Tuning a minibinder against an anti-anti-sigma factor

A valine, set between a leucine and a glycine, lies at the heart of this site on an anti-anti-sigma factor from Kineosporiaceae. It forms part of a nonpolar patch beside a helix rich in polar and charged side chains.

Target sequence: MRLEALPERRNGVRVLRAHGELDVTAAPAVLPGVPDLVADAAAVVLDLSALSFFDSAGVRLVDQLSRECTRSRAPFRVVAPPRTPSRRVLELVGLDALADDDLPAALRAVGGAVGSGGAGGA

Starting 90-residue minibinder: SEEREERARRIIRYVYKLKDFLELMIEIRERRGKPITKEEIREIIELLKELKKELEELIAEEKDPELRRFLEKALKIVIRLIKIIRRASQ

Here is the predicted structure of the unmutated complex.
């Protein structure tokens, strides 16, 4: 799994895109940096739509981002299209309340929540 | 046989991955106040029971003591997972 930070948004929303490729050691390089990714973001969107598979490592990433966003009072949404492996796994572990069908929906959801200040964490 | 040995190793790996996933699922569901539903419990228990049966068959046929020991450890994990999932229904 590889995590790509998209170009920085002016409203402080950070979009991270996960890719279901390549270097099996990529996850250890990403997980330690999660606190830094969240600490200065107004909101975080994790885009899983490009993943080819999703397992417990992916669940740990989503859970860690969610918990860190809660601590920093930043809204957090996950893009997990319907009928994809990532969506099914999020439903099984009880994180599906974080899921939106596509990136535009997630961006709308964090945009509304950013105005609410600290309503994240669910 | 080589086919049986490869199947046994795949099932052992699957059991350890399933253990990691189910324990994580229980932790997250509990933290979020989303109890595992009766339907979900039934489905997970049926999966675990099928794995238990398959492991028992592999153990009975396995002649290599080391691989049999790994299969027995995996079986103990499955039995423990069944207990954990049943308790999570509360």
């Amino acid at each position: 799994m590889r995590l790509e930070a998209l170009p920085e948004r002016r409203n402080g929303v950070r979009v991270l895109r996960a890719h279901g490729e390549l270097d099996v050691t990529a996850a250890p390089a990403v997980l330690p940096g999660v606190p830094d990714l969240v600490a200065d973001a107004a909101a975080v969107v994790l885009d899983l739509s490009a993943l080819s598979f999703f397992d417990s490592a992916g669940v740990r990433l989503v859970d860690q981002l969610s918990r860190e966003c809660t601590r920093s009072r930043a809204p957090f949404r996950v893009v997990a299209p319907p009928r994809t492996p990532s969506r099914r796994v999020l439903e099984l572990v009880g994180l599906d309340a974080l899921a939106d069908d596509d990136l535009p929906a997630a961006l709308r959801a964090v945009g509304g929540a950013v105005g609410s200040g600290g309503a994240g964490g669910a | 046989s080589e086919e049986r040995e490869e199947r046994a190793r795949r099932i052992i790996r699957y059991v350890y991955k399933l253990k990691d996933f189910l324990e994580l699922m229980i932790e997250i569901r509990e933290r979020r106040g989303k109890p595992i539903t009766k339907e979900e419990i039934r489905e997970i228990i049926e999966l675990l029971k099928e794995l238990k049966k398959e492991l028992e068959e592999l153990i009975a046929e396995e002649k290599d003591p080391e691989l049999r020991r790994f299969l027995e450890k995996a079986l103990k994990i499955v039995i423990r997972l069944i207990k954990i999932i049943r308790r999570a229904s509360q």

Every structure here is predicted, and each verdict on binding is computed from those models rather than measured.

The binder engages through its first helix. Its F21 and M25 rest on target L92 and V93, its I28 on target D63, V93 and L95, and its L24 on target S56, V59 and R60. Binder D20, R29, R31, R32 and loop residue K34 add hydrogen bonds and salt bridges. Each design makes substitutions in the current lead, initially the starting binder.

1. With L24Y+R32Q, predicted binding suffers badly. In the lead, L24 fits against target S56, V59 and R60, while R32 hydrogen-bonds to target S66 and lies on L95. The variant cannot be placed reliably, perhaps because tyrosine is too bulky or glutamine too short.

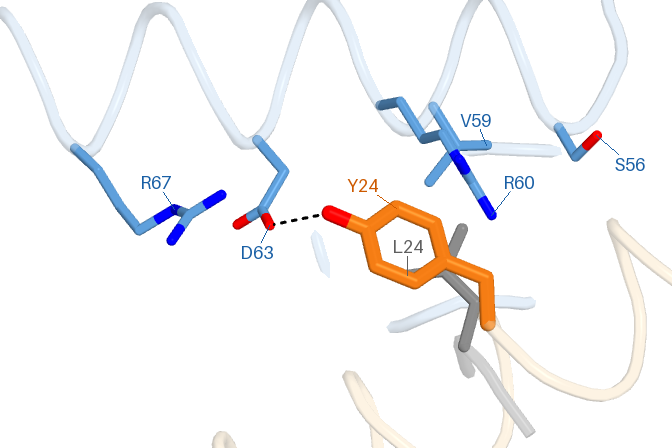
L24Y near target S56, V59 and R60, with the old side chain gray, the new one orange and target residues blue. Here and below, any dashes link polar atoms that lie close in one sampled model; a bond that most other predictions lack is treated as absent in the text.

2. In the modelled complex, M25R+R31K is a strongly affinity-reducing change. No dependable binding mode emerges. Arginine brings charge to where M25 covers nonpolar target L92 and V93, a likely cost, although lysine may also weaken R31's salt bridge to target D63.

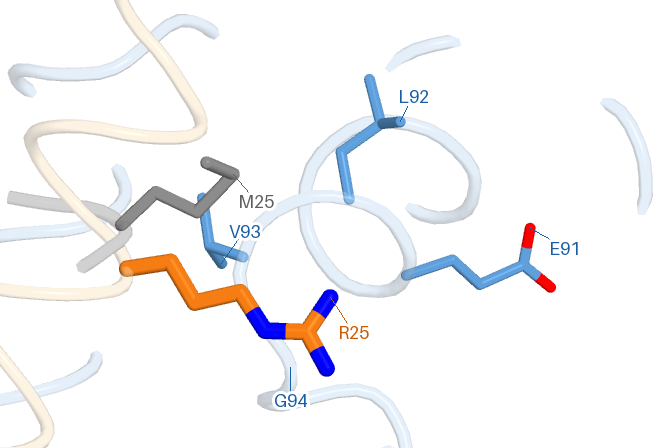
M25R beside target L92 and V93.

3. The binder bearing E27N+R31L is predicted to underperform the current lead. Position 27 gives up only a glancing contact with target R67. Leucine at 31 merely grazes that arginine and cannot form the salt bridge to target D63, which seems the more important loss.

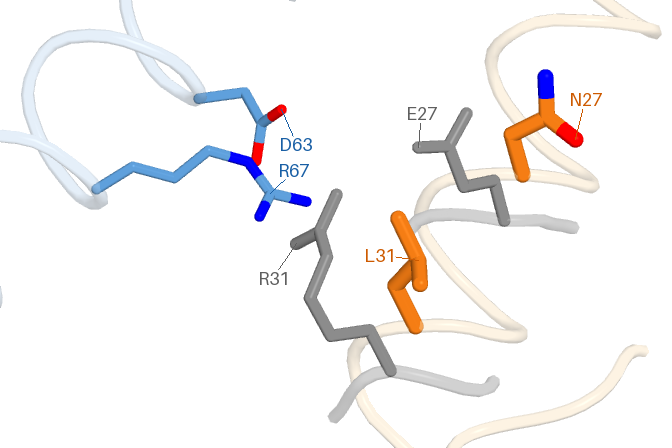
E27N+R31L with target D63 and R67.

4. A quick look at the prediction for F21R+E27Q suggests that it hurts binding severely. The binder finds no convincing position. Since E27 hardly engages the target, the likelier cause is charge replacing the ring that covers target L92 and V93.

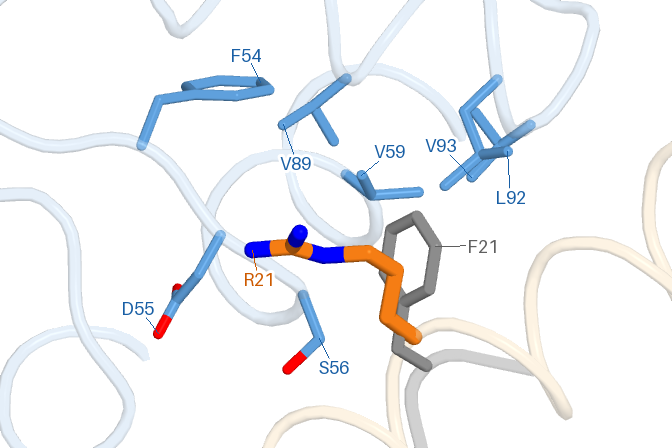
F21R near target V89, L92 and V93.

5. With M25Y+R32L, the model suggests, the binder may well bind less avidly. Tyrosine still covers target L92 and V93, but leucine trades R32's contacts with target S66 and L95 for G94. Binder F21 gains target S56, while binder K34 loses its salt bridge to target D96. The lost polar bonds may outweigh the new packing.

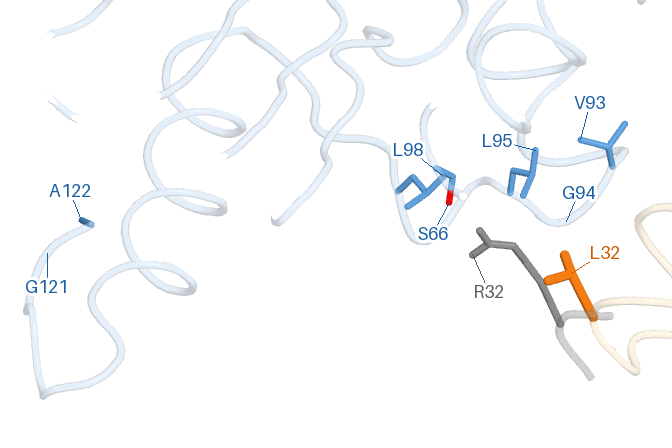
R32L among target S66, G94 and L95.

6. The L24V+R29F variant is one to drop, with far weaker predicted binding. Its placement is uncertain. Valine has less reach toward target V59 and suits helices less well than leucine, while phenylalanine cannot reproduce R29's hydrogen bond to the backbone of target L92. Either could be responsible.

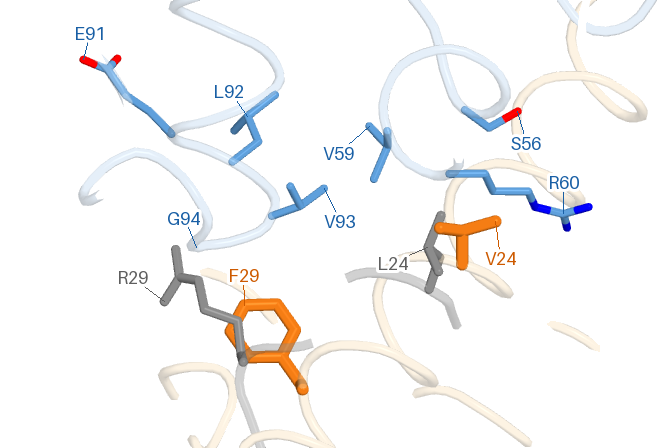
L24V+R29F with target V59, R60, L92 and V93.

7. With S1H+L24M+K34I+E50A, computed binding suffers greatly. Positions 1 and 50 stay off the interface, and methionine keeps leucine's partners, target S56, V59 and R60. Isoleucine exchanges the salt bridge to target D96 for a faint touch on G94. That loss may matter in this setting, but the contacts do not explain so large a fall.

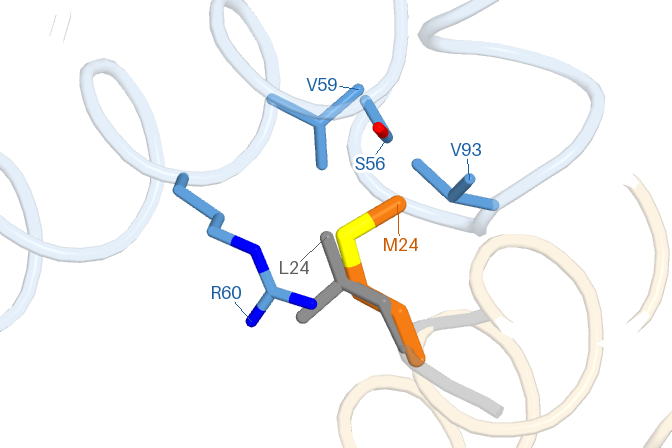
L24M against target S56, V59 and R60.

8. For the predicted complex, I28Q+R31Y is a sharply affinity-reducing change. No trustworthy arrangement results. Glutamine puts a polar amide where I28 meets target V93 and L95, and tyrosine removes the charge paired with target D63, so both packing and electrostatics may suffer.

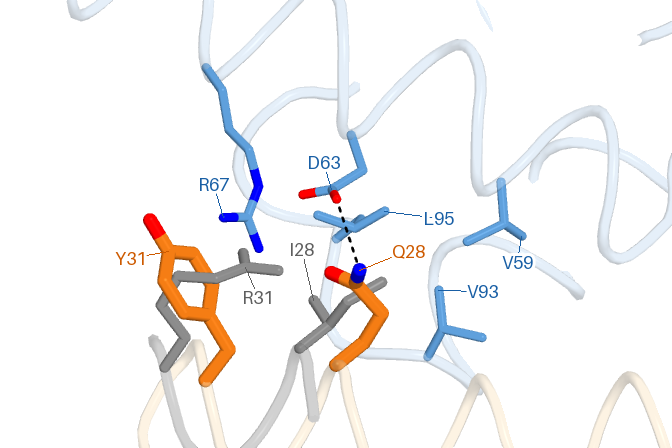
I28Q+R31Y near target D63, R67, V93 and L95.

9. The binder bearing R29E+R31N+R32K+K34L falls far behind the current lead in the prediction. It has no reliable docking position. The original side chains bond to the target's L92 backbone, D63, S66 and D96, respectively, and changing them together probably strips away too much polar anchoring.

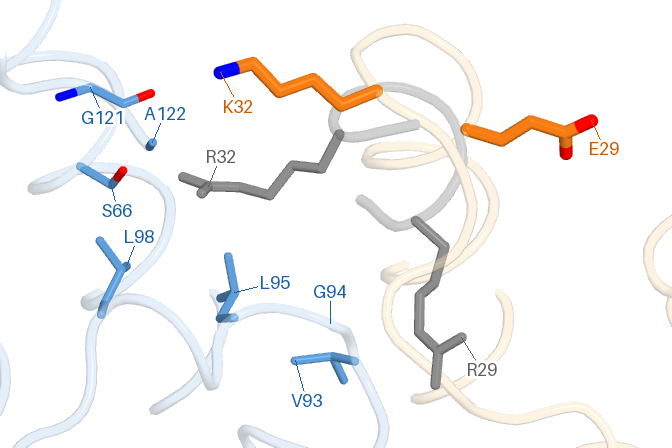
R29E+R32K, with the variant laid onto the earlier design's pose, near target S66, V93 and L95.

10. At a glance, L24F+R32V seems very damaging to modelled binding. The complex is again poorly defined. A rigid ring may crowd L24's place against target V59 and R60, while valine cannot supply R32's hydrogen bond to target S66. As in design 1, the effects cannot be separated.

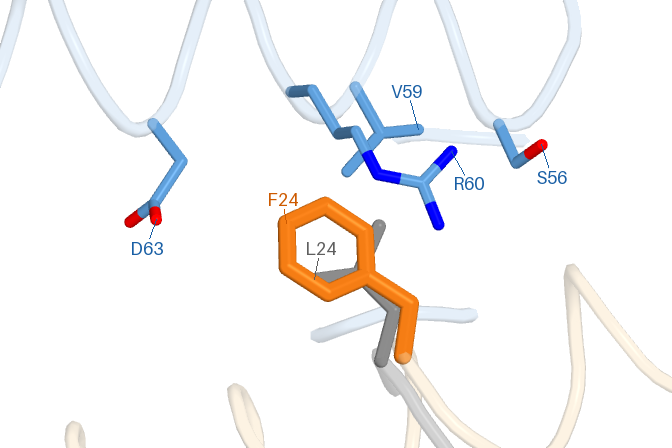
L24F beside target S56, V59, R60 and D63.

11. With F21L+A88V, the binder may well bind more avidly, according to the prediction. Leucine keeps target L92 but lets go of V93, position 88 in the binder's third helix makes no lasting contact, and binder D20 loses its salt bridge to target R60. These contacts do not explain the gain. Both substitutions carry forward into the new lead.

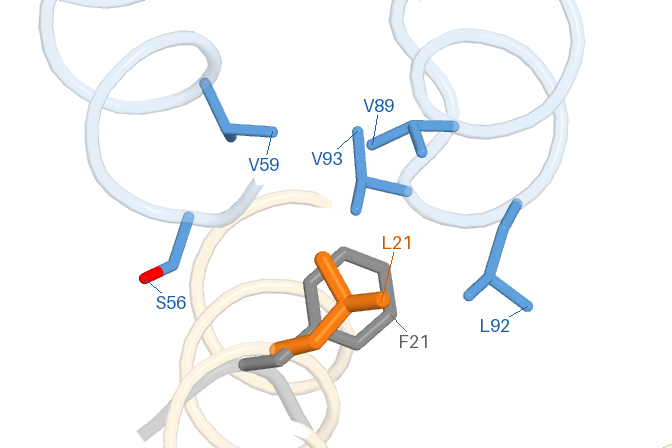
F21L near target V89, L92 and V93.

12. The L21R+I28L variant is discarded, as its expected binding is much worse. No credible complex forms. Arginine at 21 again faces nonpolar target L92, echoing design 4, and leucine's different branching may spoil I28's fit against target V93 and L95.

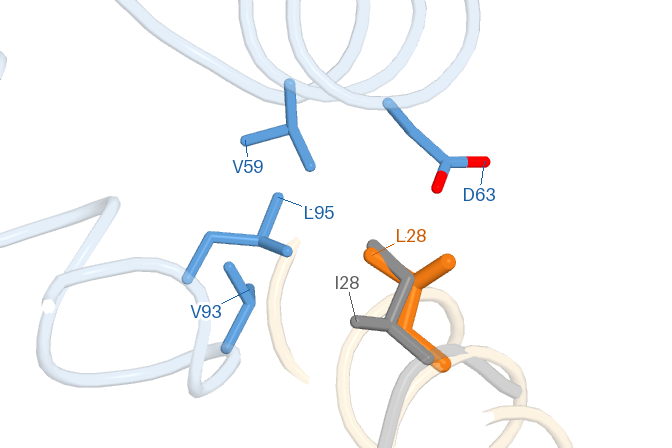
I28L among target V59, D63, V93 and L95.

13. As for I28V+R32K, predicted binding suffers heavily. Valine, one carbon smaller, retains target L95 but loses D63 and V93. Lysine only skims target S66 and L95, where arginine bonds and packs. Even conservative substitutions appear costly when they shorten the reach here.

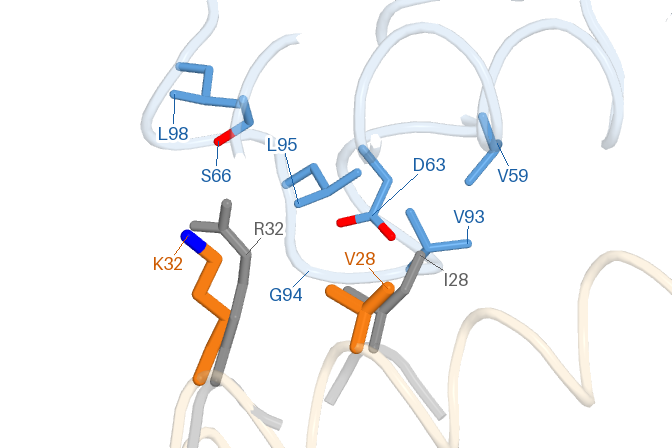
I28V+R32K with target D63, S66, V93 and L95.

14. In the computed complex, L21Y+L24M+R31I+R32H greatly reduces affinity. The model cannot settle on a placement. Tyrosine adds bulk near target L92, isoleucine cannot pair with target D63, and histidine may fall short of target S66. Methionine's share is unknown.

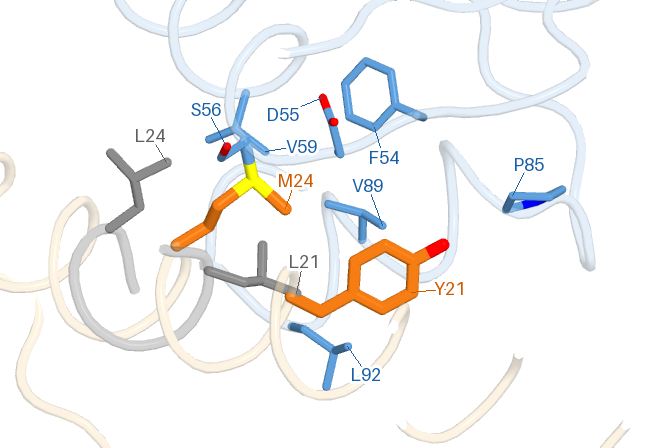
L21Y+L24M near target S56, V59, V89 and L92.

15. The binder bearing L24A+I28F is expected to underperform the current lead. Alanine keeps only target S56, while phenylalanine takes over V59 and R60, retains D63 and leaves V93 and L95. Binder D20 gains hydrogen bonds to target S56 but nears the like-charged D55, and binder L21 loses target L92. Withdrawal from the nonpolar patch plausibly explains the decline.

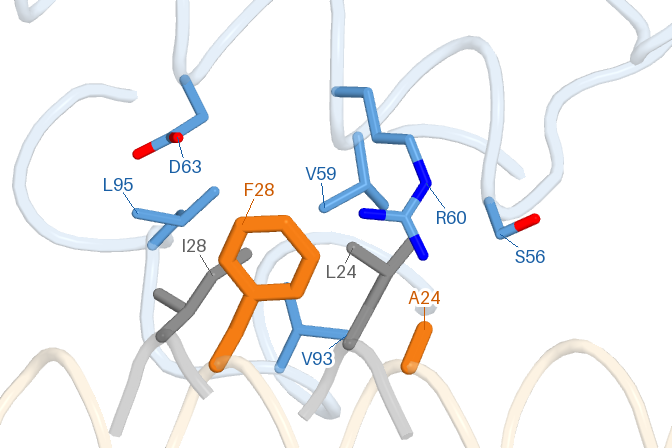
L24A+I28F with target S56, V59, R60 and D63.

16. A quick check of K17Y+E50A indicates that it helps predicted binding. Where lysine has no stable partner, tyrosine lies against target F53 and D55 and hydrogen-bonds to the F54 backbone. Binder L21 also gains target D55 and V89. Position 50 remains off the interface, so tyrosine is the likelier contributor, though it is not tested alone. Both substitutions join the lead.

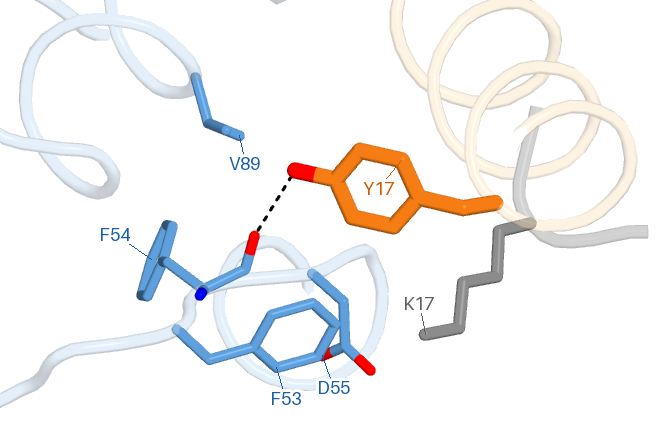
K17Y beside target F53, F54 and D55.

17. With R13F+D20G+L24M+K34I, the modelled binder may well hold the target more tightly. Phenylalanine meets target F53, which R13 leaves unengaged. Glycine, like D20, just brushes target S56, and methionine preserves leucine's contacts. Isoleucine keeps target G94 but loses the D96 salt bridge. Binder R29 also loses target G94, binder R32 loses its bond to target S66, and binder E27 nears the like-charged target D63. The new aromatic packing may outweigh these costs, since L24M and K34I also appear in the much poorer design 7. This design becomes the current lead.

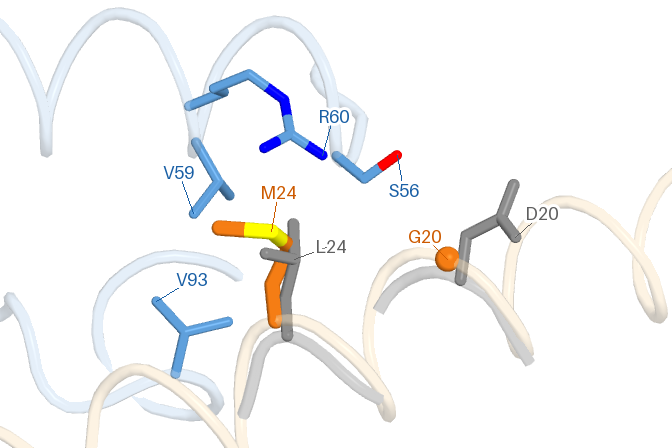
D20G+L24M near target S56, V59 and R60.

18. The F13R+R29E variant is set aside, with far poorer computed binding. Neither new side chain holds on to the target, so the packing on target F53 and the hydrogen bonds to its E91 and L92 backbone disappear. Glutamate cannot donate such bonds. Binder R32 regains its bond to target S66, while binder I28 loses target D63. Both substitutions probably contribute.

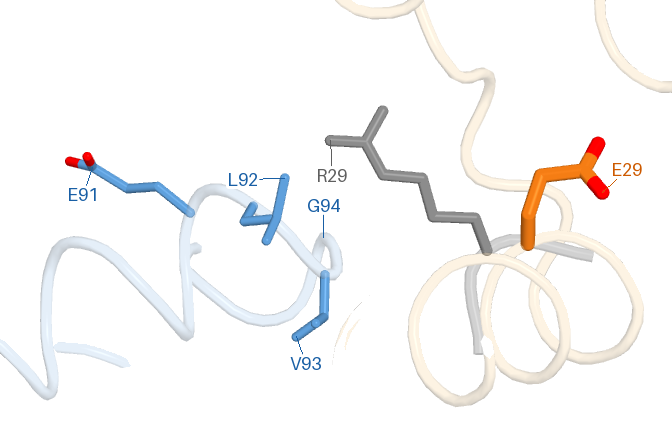
R29E beside target E91, L92 and V93.

19. In the case of Y17R+I34S, predicted binding suffers. Arginine keeps tyrosine's contacts with target F53, F54 and D55, while serine loses target G94, which binder R29 picks up. The contacts change little, so the cause is unclear: a ring may suit target F53 better, or isoleucine's packing may matter.

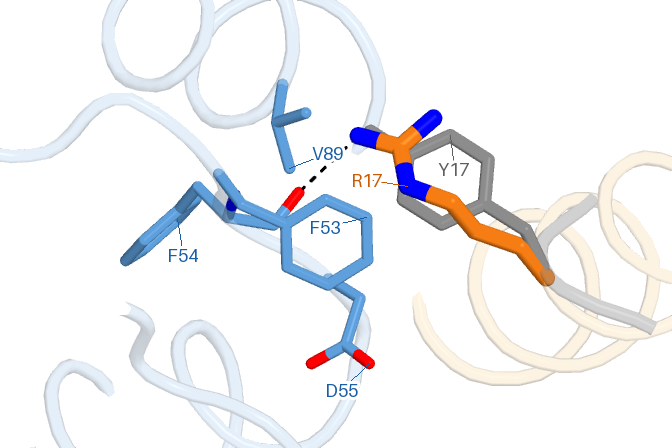
Y17R against target F53, F54 and D55.

The best binder overall is design 17, carrying R13F+K17Y+D20G+F21L+L24M+K34I+E50A+A88V. It is predicted to bind far better than the start, with a confidently modelled interface.

Final sequence: SEEREERARRIIFYVYYLKGLLEMMIEIRERRGIPITKEEIREIIELLKALKKELEELIAEEKDPELRRFLEKALKIVIRLIKIIRRVSQ

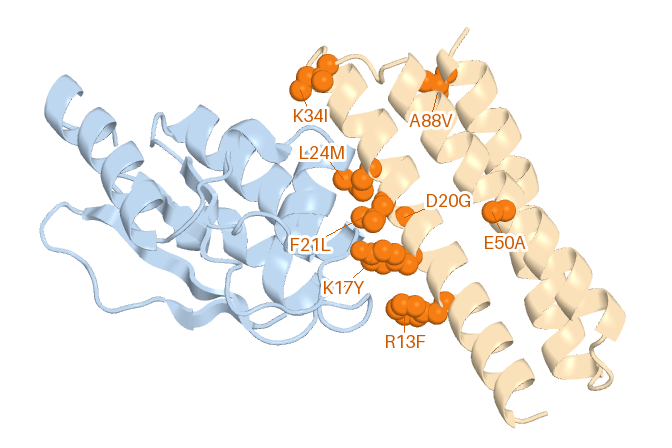
The whole final complex, with the target pale blue, the binder pale orange and side chains that differ from the start as orange spheres.

For this target, the predictions favor a helix with a closely fitted nonpolar face. On the binder, that means leucine at 21 against target V89 and L92, leucine or methionine at 24 against target V59 and R60, methionine at 25 over target L92 and V93, and isoleucine at 28 against target V93 and L95. Aromatic residues at 13 and 17 extend this face to target F53. Arginines are favored at 29 for the target's E91 and L92 backbone, at 31 for its D63, and at 32 for its L95.

Because the substitutions come in groups, individual preferences remain inferences. The predictions argue against charge at 21 or 25, rings or small side chains at 24, reshaping position 28, and replacing the arginines at 29, 31 and 32, even with lysine.